# A minibinder against a fungal inhibitor I9 domain

A tyrosine stands at the start of a short loop on this fungal inhibitor I9 domain-containing protein, offering a binder both an aromatic ring and a backbone to hydrogen bond with. An isoleucine and a phenylalanine follow it, and neighbouring strands lead to an acidic edge.

Target sequence: MRFSTSLLAAAFCAVLVQGKAPLESILVSYDKNTADSVVEAAKKAIIDAGGEITHEYSIFKGFAALAPAEAKASVASVDGATVEVDQEMHIASGSKP

Starting binder, 73 residues: SSKLSAYLLFLRIARKVLEDNPHLSEDARREIFDIKIEVPEEGGALEDGGRGAVRIVMRNLRRIERIVEAQRQ

The predicted pose of the binder on its target:
């Protein structure tokens, strides 16, 4: 089991944290006047960081995504962006070997 | 708290949708209003503790979206 806990747990948790941070469910919203290119760049940043766009809303300029903290920070730095994080308190994957 | 900001974002979006879509039927507008009430400052959450508030908002936003899209079809 030499690769089990330190490597596999590190691969799930630490790789997500180190290389691609653990994915958080986020809601991103923009002012109506925000350029579409800004919204597209944000979605690309999330995808490039290993995240996923889970839903694109038709009723407002925004989307739901699974994003690592690095991409969340990048998205949140844009004026007119509002980022809300759906933080789970319970994280079973963090158990130590 | 993220919970409060998520709830305020939901209210802002819901209000804007109602303003931007004056052609919604009275039934559709009432349905959207009822969704808004179900995401109160109480958090509507037995499991409240800040968890899941954004998920509730996301779900309710998708419900509003479906209501609006159904009216446009």
């Amino acid at each position: 089991m030499r690769f089990s806990t330190s490597l596999l747990a590190a691969a799930f948790c630490a790789v997500l944290v180190q290389g691609k941070a653990p994915l958080e469910s986020i809601l991103v919203s923009y002012d109506k006047n925000t350029a579409d290119s800004v919204v597209e760049a944000a979605k690309k940043a999330i995808i490039d960081a290993g995240g996923e766009i889970t839903h694109e809303y038709s009723i407002f300029k925004g989307f739901a995504a699974l994003a690592p903290a690095e991409a969340k920070a990048s998205v949140a730095s844009v004026d007119g962006a509002t980022v809300e994080v759906d933080q789970e308190m319970h994280i079973a994957s963090g158990s130590k070997p | 708290s993220s919970k409060l900001s998520a709830y305020l974002l939901f209210l802002r979006i819901a209000r804007k949708v109602l303003e931007d879509n004056p052609h919604l039927s009275e039934d559709a507008r009432r349905e959207i209003f009822d969704i808004k009430i179900e995401v109160p400052e109480e958090g509507g959450a037995l499991e409240d503790g800040g968890r899941g508030a954004v998920r509730i908002v996301m779900r309710n936003l998708r419900r509003i979206e479906r209501i609006v899209e159904a009216q446009r079809q």

All structures and outcomes here were computed, with each mutation's effect inferred from a predicted complex and never measured.

At the start, the binder's helix 3 ran from the target's acidic E84 and D86, past L27, to the loop holding Y57, S58, I59 and F60. Helix 1 lay alongside it. Each variant was made from the best design so far, called the parent, and mutations always refer to the binder.

## The ends of the helix 3 contact face

The variant with V54K and R62F showed a large predicted loss in affinity. Binder V54 had rested against target E84, V85 and D86, and binder R62 against target H55 and Y57. The variant could not be placed reliably, so nearby acids were evidently no guarantee that a lysine would suit, though either mutation could have been responsible.

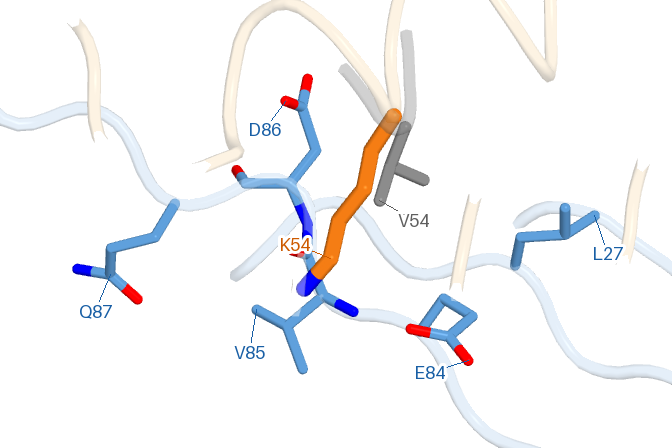
V54K near target L27, E84, V85 and D86, with the variant overlaid on the parent's pose (old side chain gray, new orange, target blue). Only one of the repeated predictions is pictured each time, with dashes for its possible hydrogen bonds; the text goes by what most predictions agree on, which may be fewer bonds.

With R62H and E65N, modelled binding dropped steeply. Binder E65 had hydrogen bonded to target H55 and S58, including the S58 backbone. The shorter asparagine only touched target I59, the histidine found no lasting partner, and the pose shifted. Both replacements may have lacked the necessary reach.

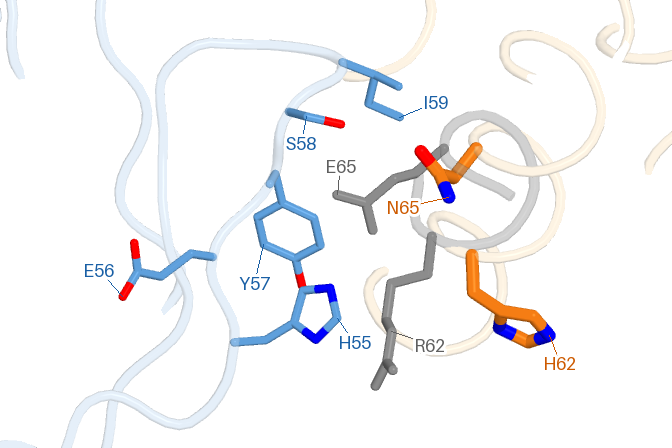
R62H and E65N beside target H55, Y57, S58 and I59.

## Helix 1 and the middle of helix 3

For A6H, the predicted change in binding was a large decrease. The alanine in helix 1 had sat against target E84, whereas the histidine made no consistent contact. A ring may be awkward to accommodate where a methyl group fitted.

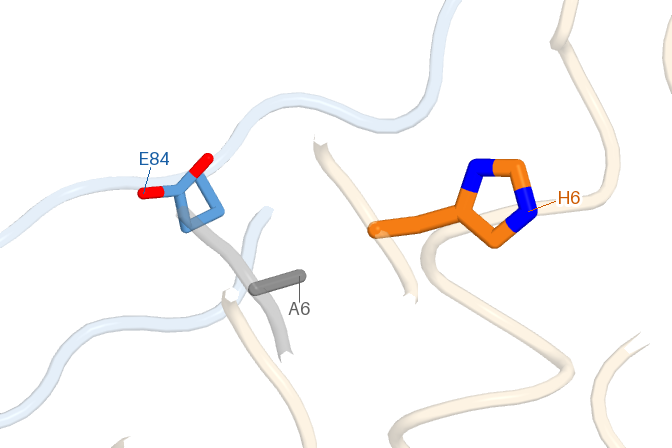
A6H beside target E84.

The binder bearing V17L and E65K was expected to hold the target far less well than the parent. Binder V17 had touched target I59, and no dependable pose remained. Lysine cannot accept hydrogen bonds as glutamate does, which is a plausible cause, although the larger leucine may also have mattered.

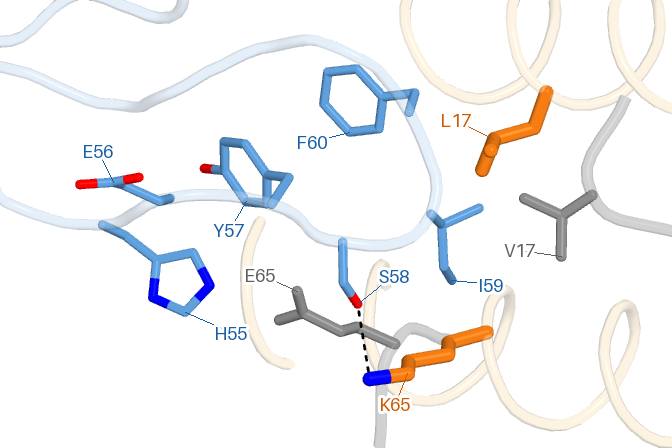
V17L and E65K near target H55, S58, I59 and F60.

L61V brought a large loss in computed affinity. This helix 3 leucine had nestled among target L27, Y57 and F60, and the variant's placement was uncertain. Valine is shorter and less comfortable in a helix, so it may have filled this hydrophobic patch less well.

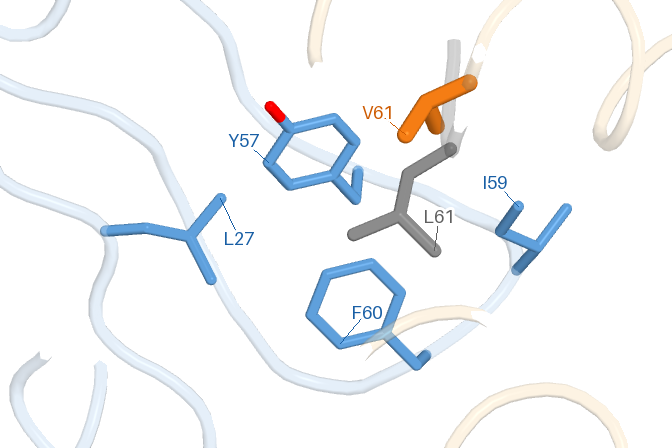
L61V among target L27, Y57, I59 and F60.

When G52A and R62Y were tried, binding fell sharply in the model. The binder's loop glycine had made a backbone hydrogen bond to target D86, which the alanine merely grazed. The tyrosine kept target H55 but lost Y57, and binder M58 lost its backbone bond to Y57. Either substitution might have unsettled helix 3, and the starting design remained the parent.

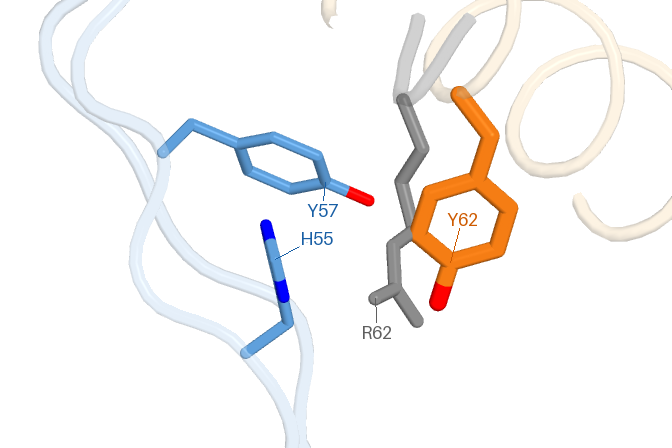
R62Y beside target H55 and Y57.

## The strand-facing turns of helix 3, and helix 2

The predicted change in binding for M58A was an increase, making this variant the parent. Alanine gave up the methionine's contacts with target I26 and L27 but kept the backbone hydrogen bond to Y57. Binder V54 gained contact with target S25 and I26, and binder A53 formed a backbone bond to target D86. The smaller side chain may have let this end of the helix settle closer.

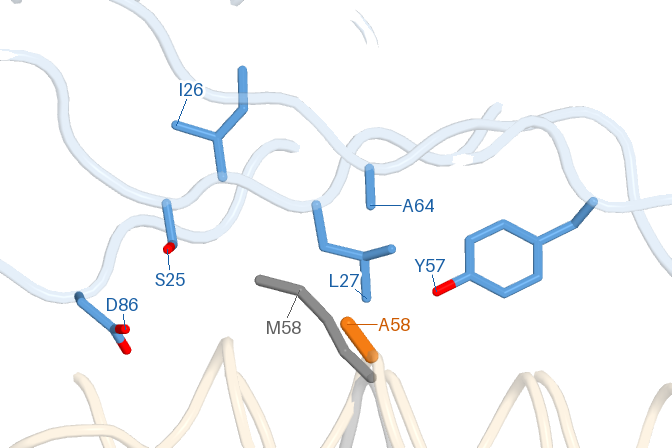
M58A near target I26, L27 and Y57.

The binder bearing G44A was predicted to stick less well than the parent. Neither residue at this helix 2 position engaged the target. Along helix 1, binder S5 and A6 lost target E84 while binder R12 gained a salt bridge to it. Any effect was presumably indirect, and the contacts leave its cause open.

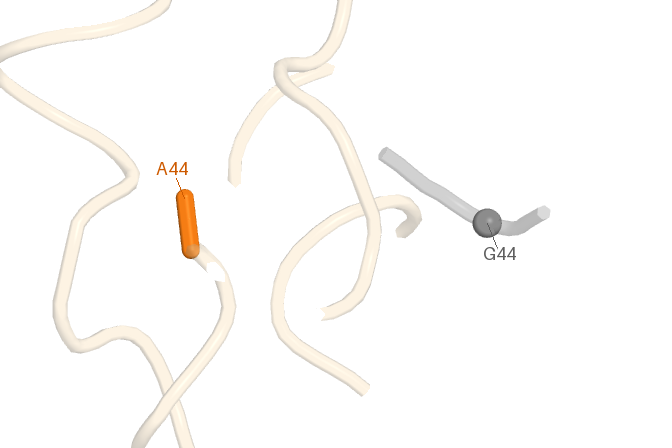
G44A, with the old binder overlaid on the new pose and no target residue close enough to draw.

V54Y produced a large predicted loss in affinity. Tyrosine stayed against target E84, V85 and D86 but lost the valine's contacts with S25, I26 and L27. The backbone bonds from binder positions 53 and 54 to target D86 also went, although one formed to V85. The ring was probably too bulky to tuck in.

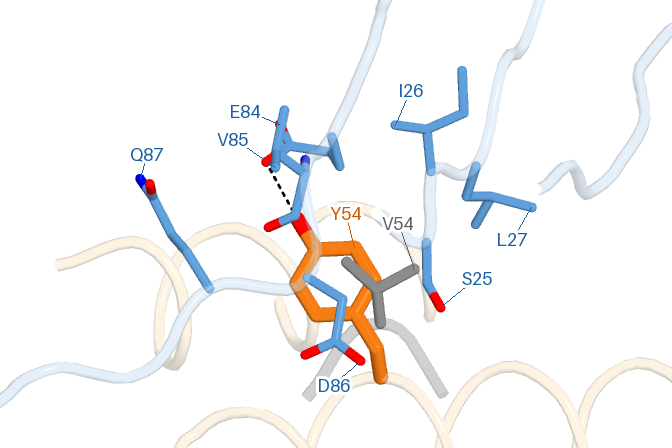
V54Y among target S25, I26, L27, E84, V85 and D86.

With E41R and A58M, modelled binding rose, and both were carried forward. The restored methionine touched target L27 and kept the backbone bond to Y57, while position 41 in helix 2 stayed clear of the target. This parent differed from the start only by E41R, which suggests an indirect benefit from the charge reversal. It did not establish methionine as better than alanine.

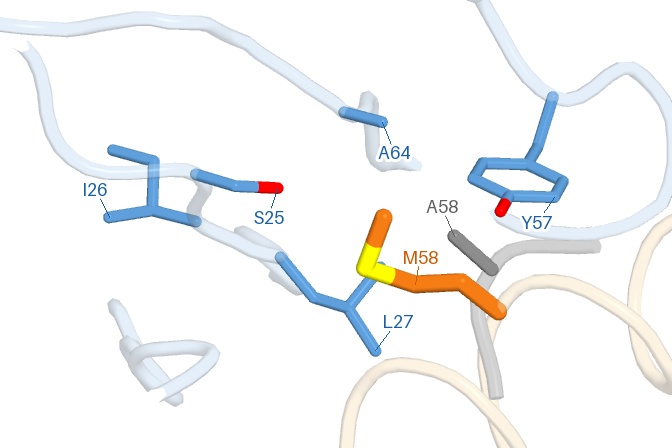
A58M near target I26, L27 and Y57.

For K16Q and G43I, the computed change in binding was an increase, and both entered the parent. Binder K16 had no lasting contact in the preceding design, and glutamine only brushed target K32 and F60. Position 43 in helix 2 remained off the interface, while binder S1 gained a hydrogen bond to target E84. Removing a positive charge near target K32 may have helped, as might replacing a flexible glycine.

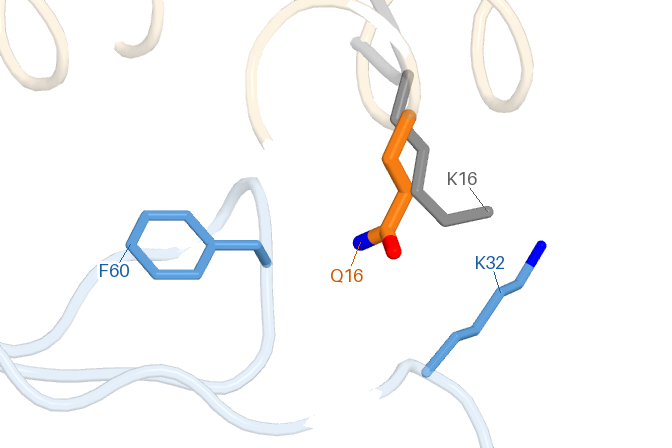
K16Q near target K32 and F60.

## The target's Y57 loop and the flanking helix 1

The binder bearing R62N and E65Y was expected to bind far more weakly than the parent. Asparagine hardly reached target H55, and tyrosine touched I59 without reproducing the glutamate's hydrogen bonds. Binder M58 and E69 also lost their bonds to target Y57 and S58, respectively. The loop's polar network seemed to depend on one or both original residues.

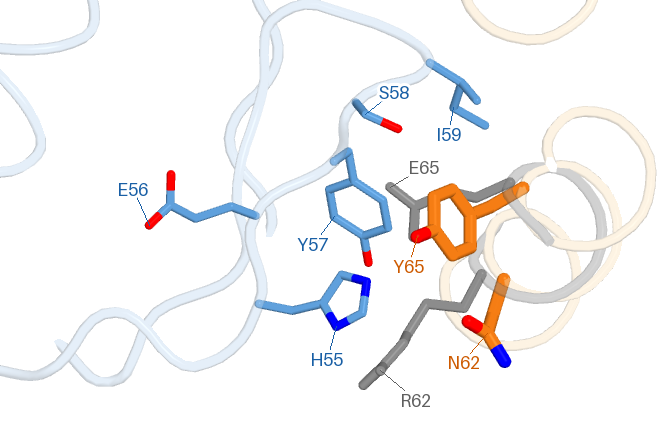
R62N and E65Y beside target H55, Y57, S58 and I59.

The variant with I13T and G52N showed a predicted loss in affinity. Threonine in helix 1 still met target F60, though it offers less hydrophobic surface. Asparagine lost the glycine's faint contact with target D86, and binder S1 lost its hydrogen bonds. The two mutations' contributions could not be separated.

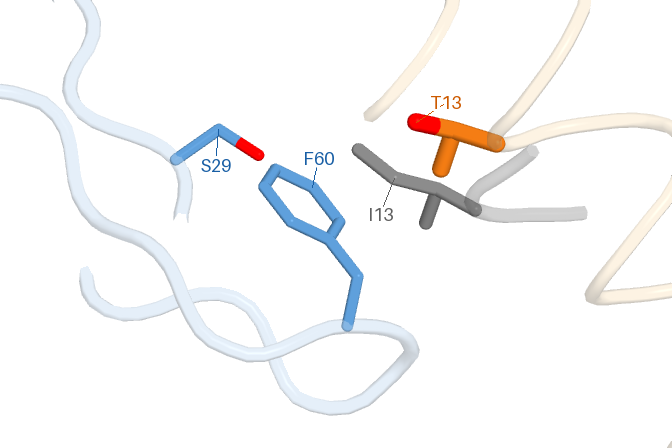
I13T near target S29 and F60.

When S1Y and I64L were tried, binding dropped far in the model. The binder's terminal serine had hydrogen bonded to target E84 and the V85 backbone, whereas tyrosine held no contact. Leucine in helix 3 only skimmed target I59, where isoleucine had packed. Both changes kept a chemical feature, a hydroxyl or a hydrophobic chain, but apparently placed it less usefully.

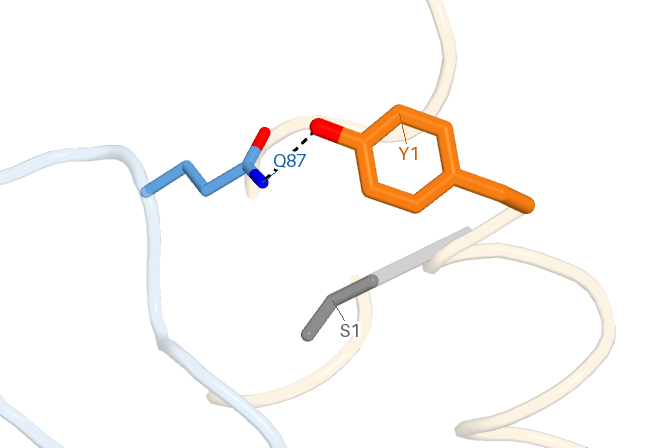
S1Y near target Q87, with the old binder overlaid on the new pose.

## The hydrophobic patch around target L27

The predicted change in binding for L9Q with L61V was a decrease. Glutamine in helix 1 hydrogen bonded to target S29 but lost the leucine's contact with L27. Valine still touched target Y57 and F60, while binder M58 lost its backbone bond to Y57. The setback was milder than for L61V alone, but the parent differed too, so glutamine cannot be credited with a rescue.

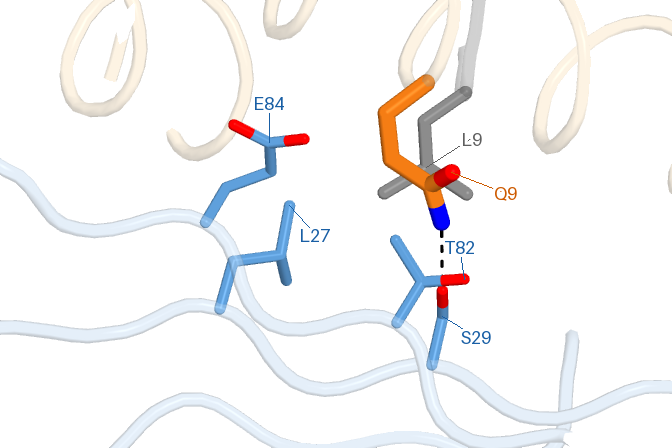
L9Q among target L27, S29, T82 and E84.

The binder bearing R51N and L61W was predicted to stick much less well than the parent. Loop position 51 only grazed the target around Q87, before and after. Tryptophan kept target Y57 and F60, but binder L9 lost target L27. The large ring may have crowded the patch, though R51N could have contributed.

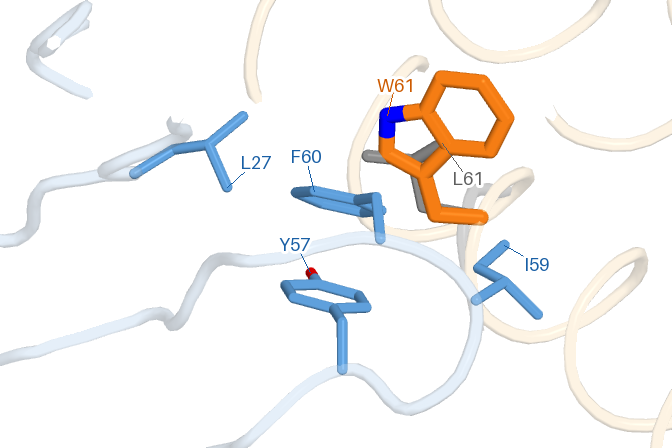
L61W among target L27, Y57, I59 and F60.

M58L with I64E gave a large loss in computed affinity, and no trustworthy pose emerged. Binder M58 had touched target L27, and binder I64 had leaned on target I59. A charge against that hydrophobic residue was a likely liability, although branched leucine may also have fitted poorly.

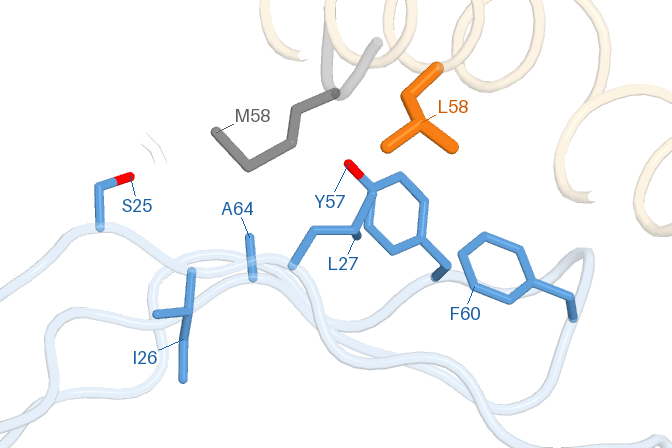
M58L near target I26, L27 and Y57, with the variant overlaid on the parent's pose.

## What this target wants

The best design carried K16Q, E41R and G43I. It had a confidently modelled interface and was predicted to bind far better than the start.

Final sequence: SSKLSAYLLFLRIARQVLEDNPHLSEDARREIFDIKIEVPREIGALEDGGRGAVRIVMRNLRRIERIVEAQRQ

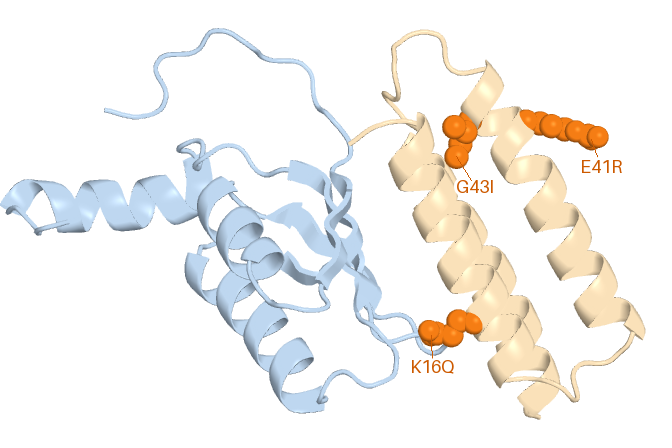
The final complex, with the target pale blue, the binder pale orange and side chains that differ from the start as orange spheres.

The predictions favor a compact hydrophobic face, with binder V54 by the target's acidic edge, L9 on target L27, and L61 against target Y57 and F60. Binder I13 covered target F60, while V17, I64 and V68 surrounded target I59. Position 58 accepted alanine or methionine, each keeping a backbone bond to target Y57.

Around that face, they favor long, charged side chains: binder R62 along target H55 and Y57, E65 bonding to target H55 and S58, and E69 to target S58. Binder R55 and D20 formed salt bridges with target D86 and K32, respectively, while the small serines S1 and S5 bonded to target E84. Several of these assignments rest on contacts or paired mutations alone.

The clearest things to avoid, by these predictions, are rings at binder positions 6 and 54, valine at 61 and alanine at 44. Every variant that replaced R62, E65, G52 or I64 also fared worse, though always with a second mutation. The favored changes lay at the rim or away from the interface, leaving the central side chains as they began.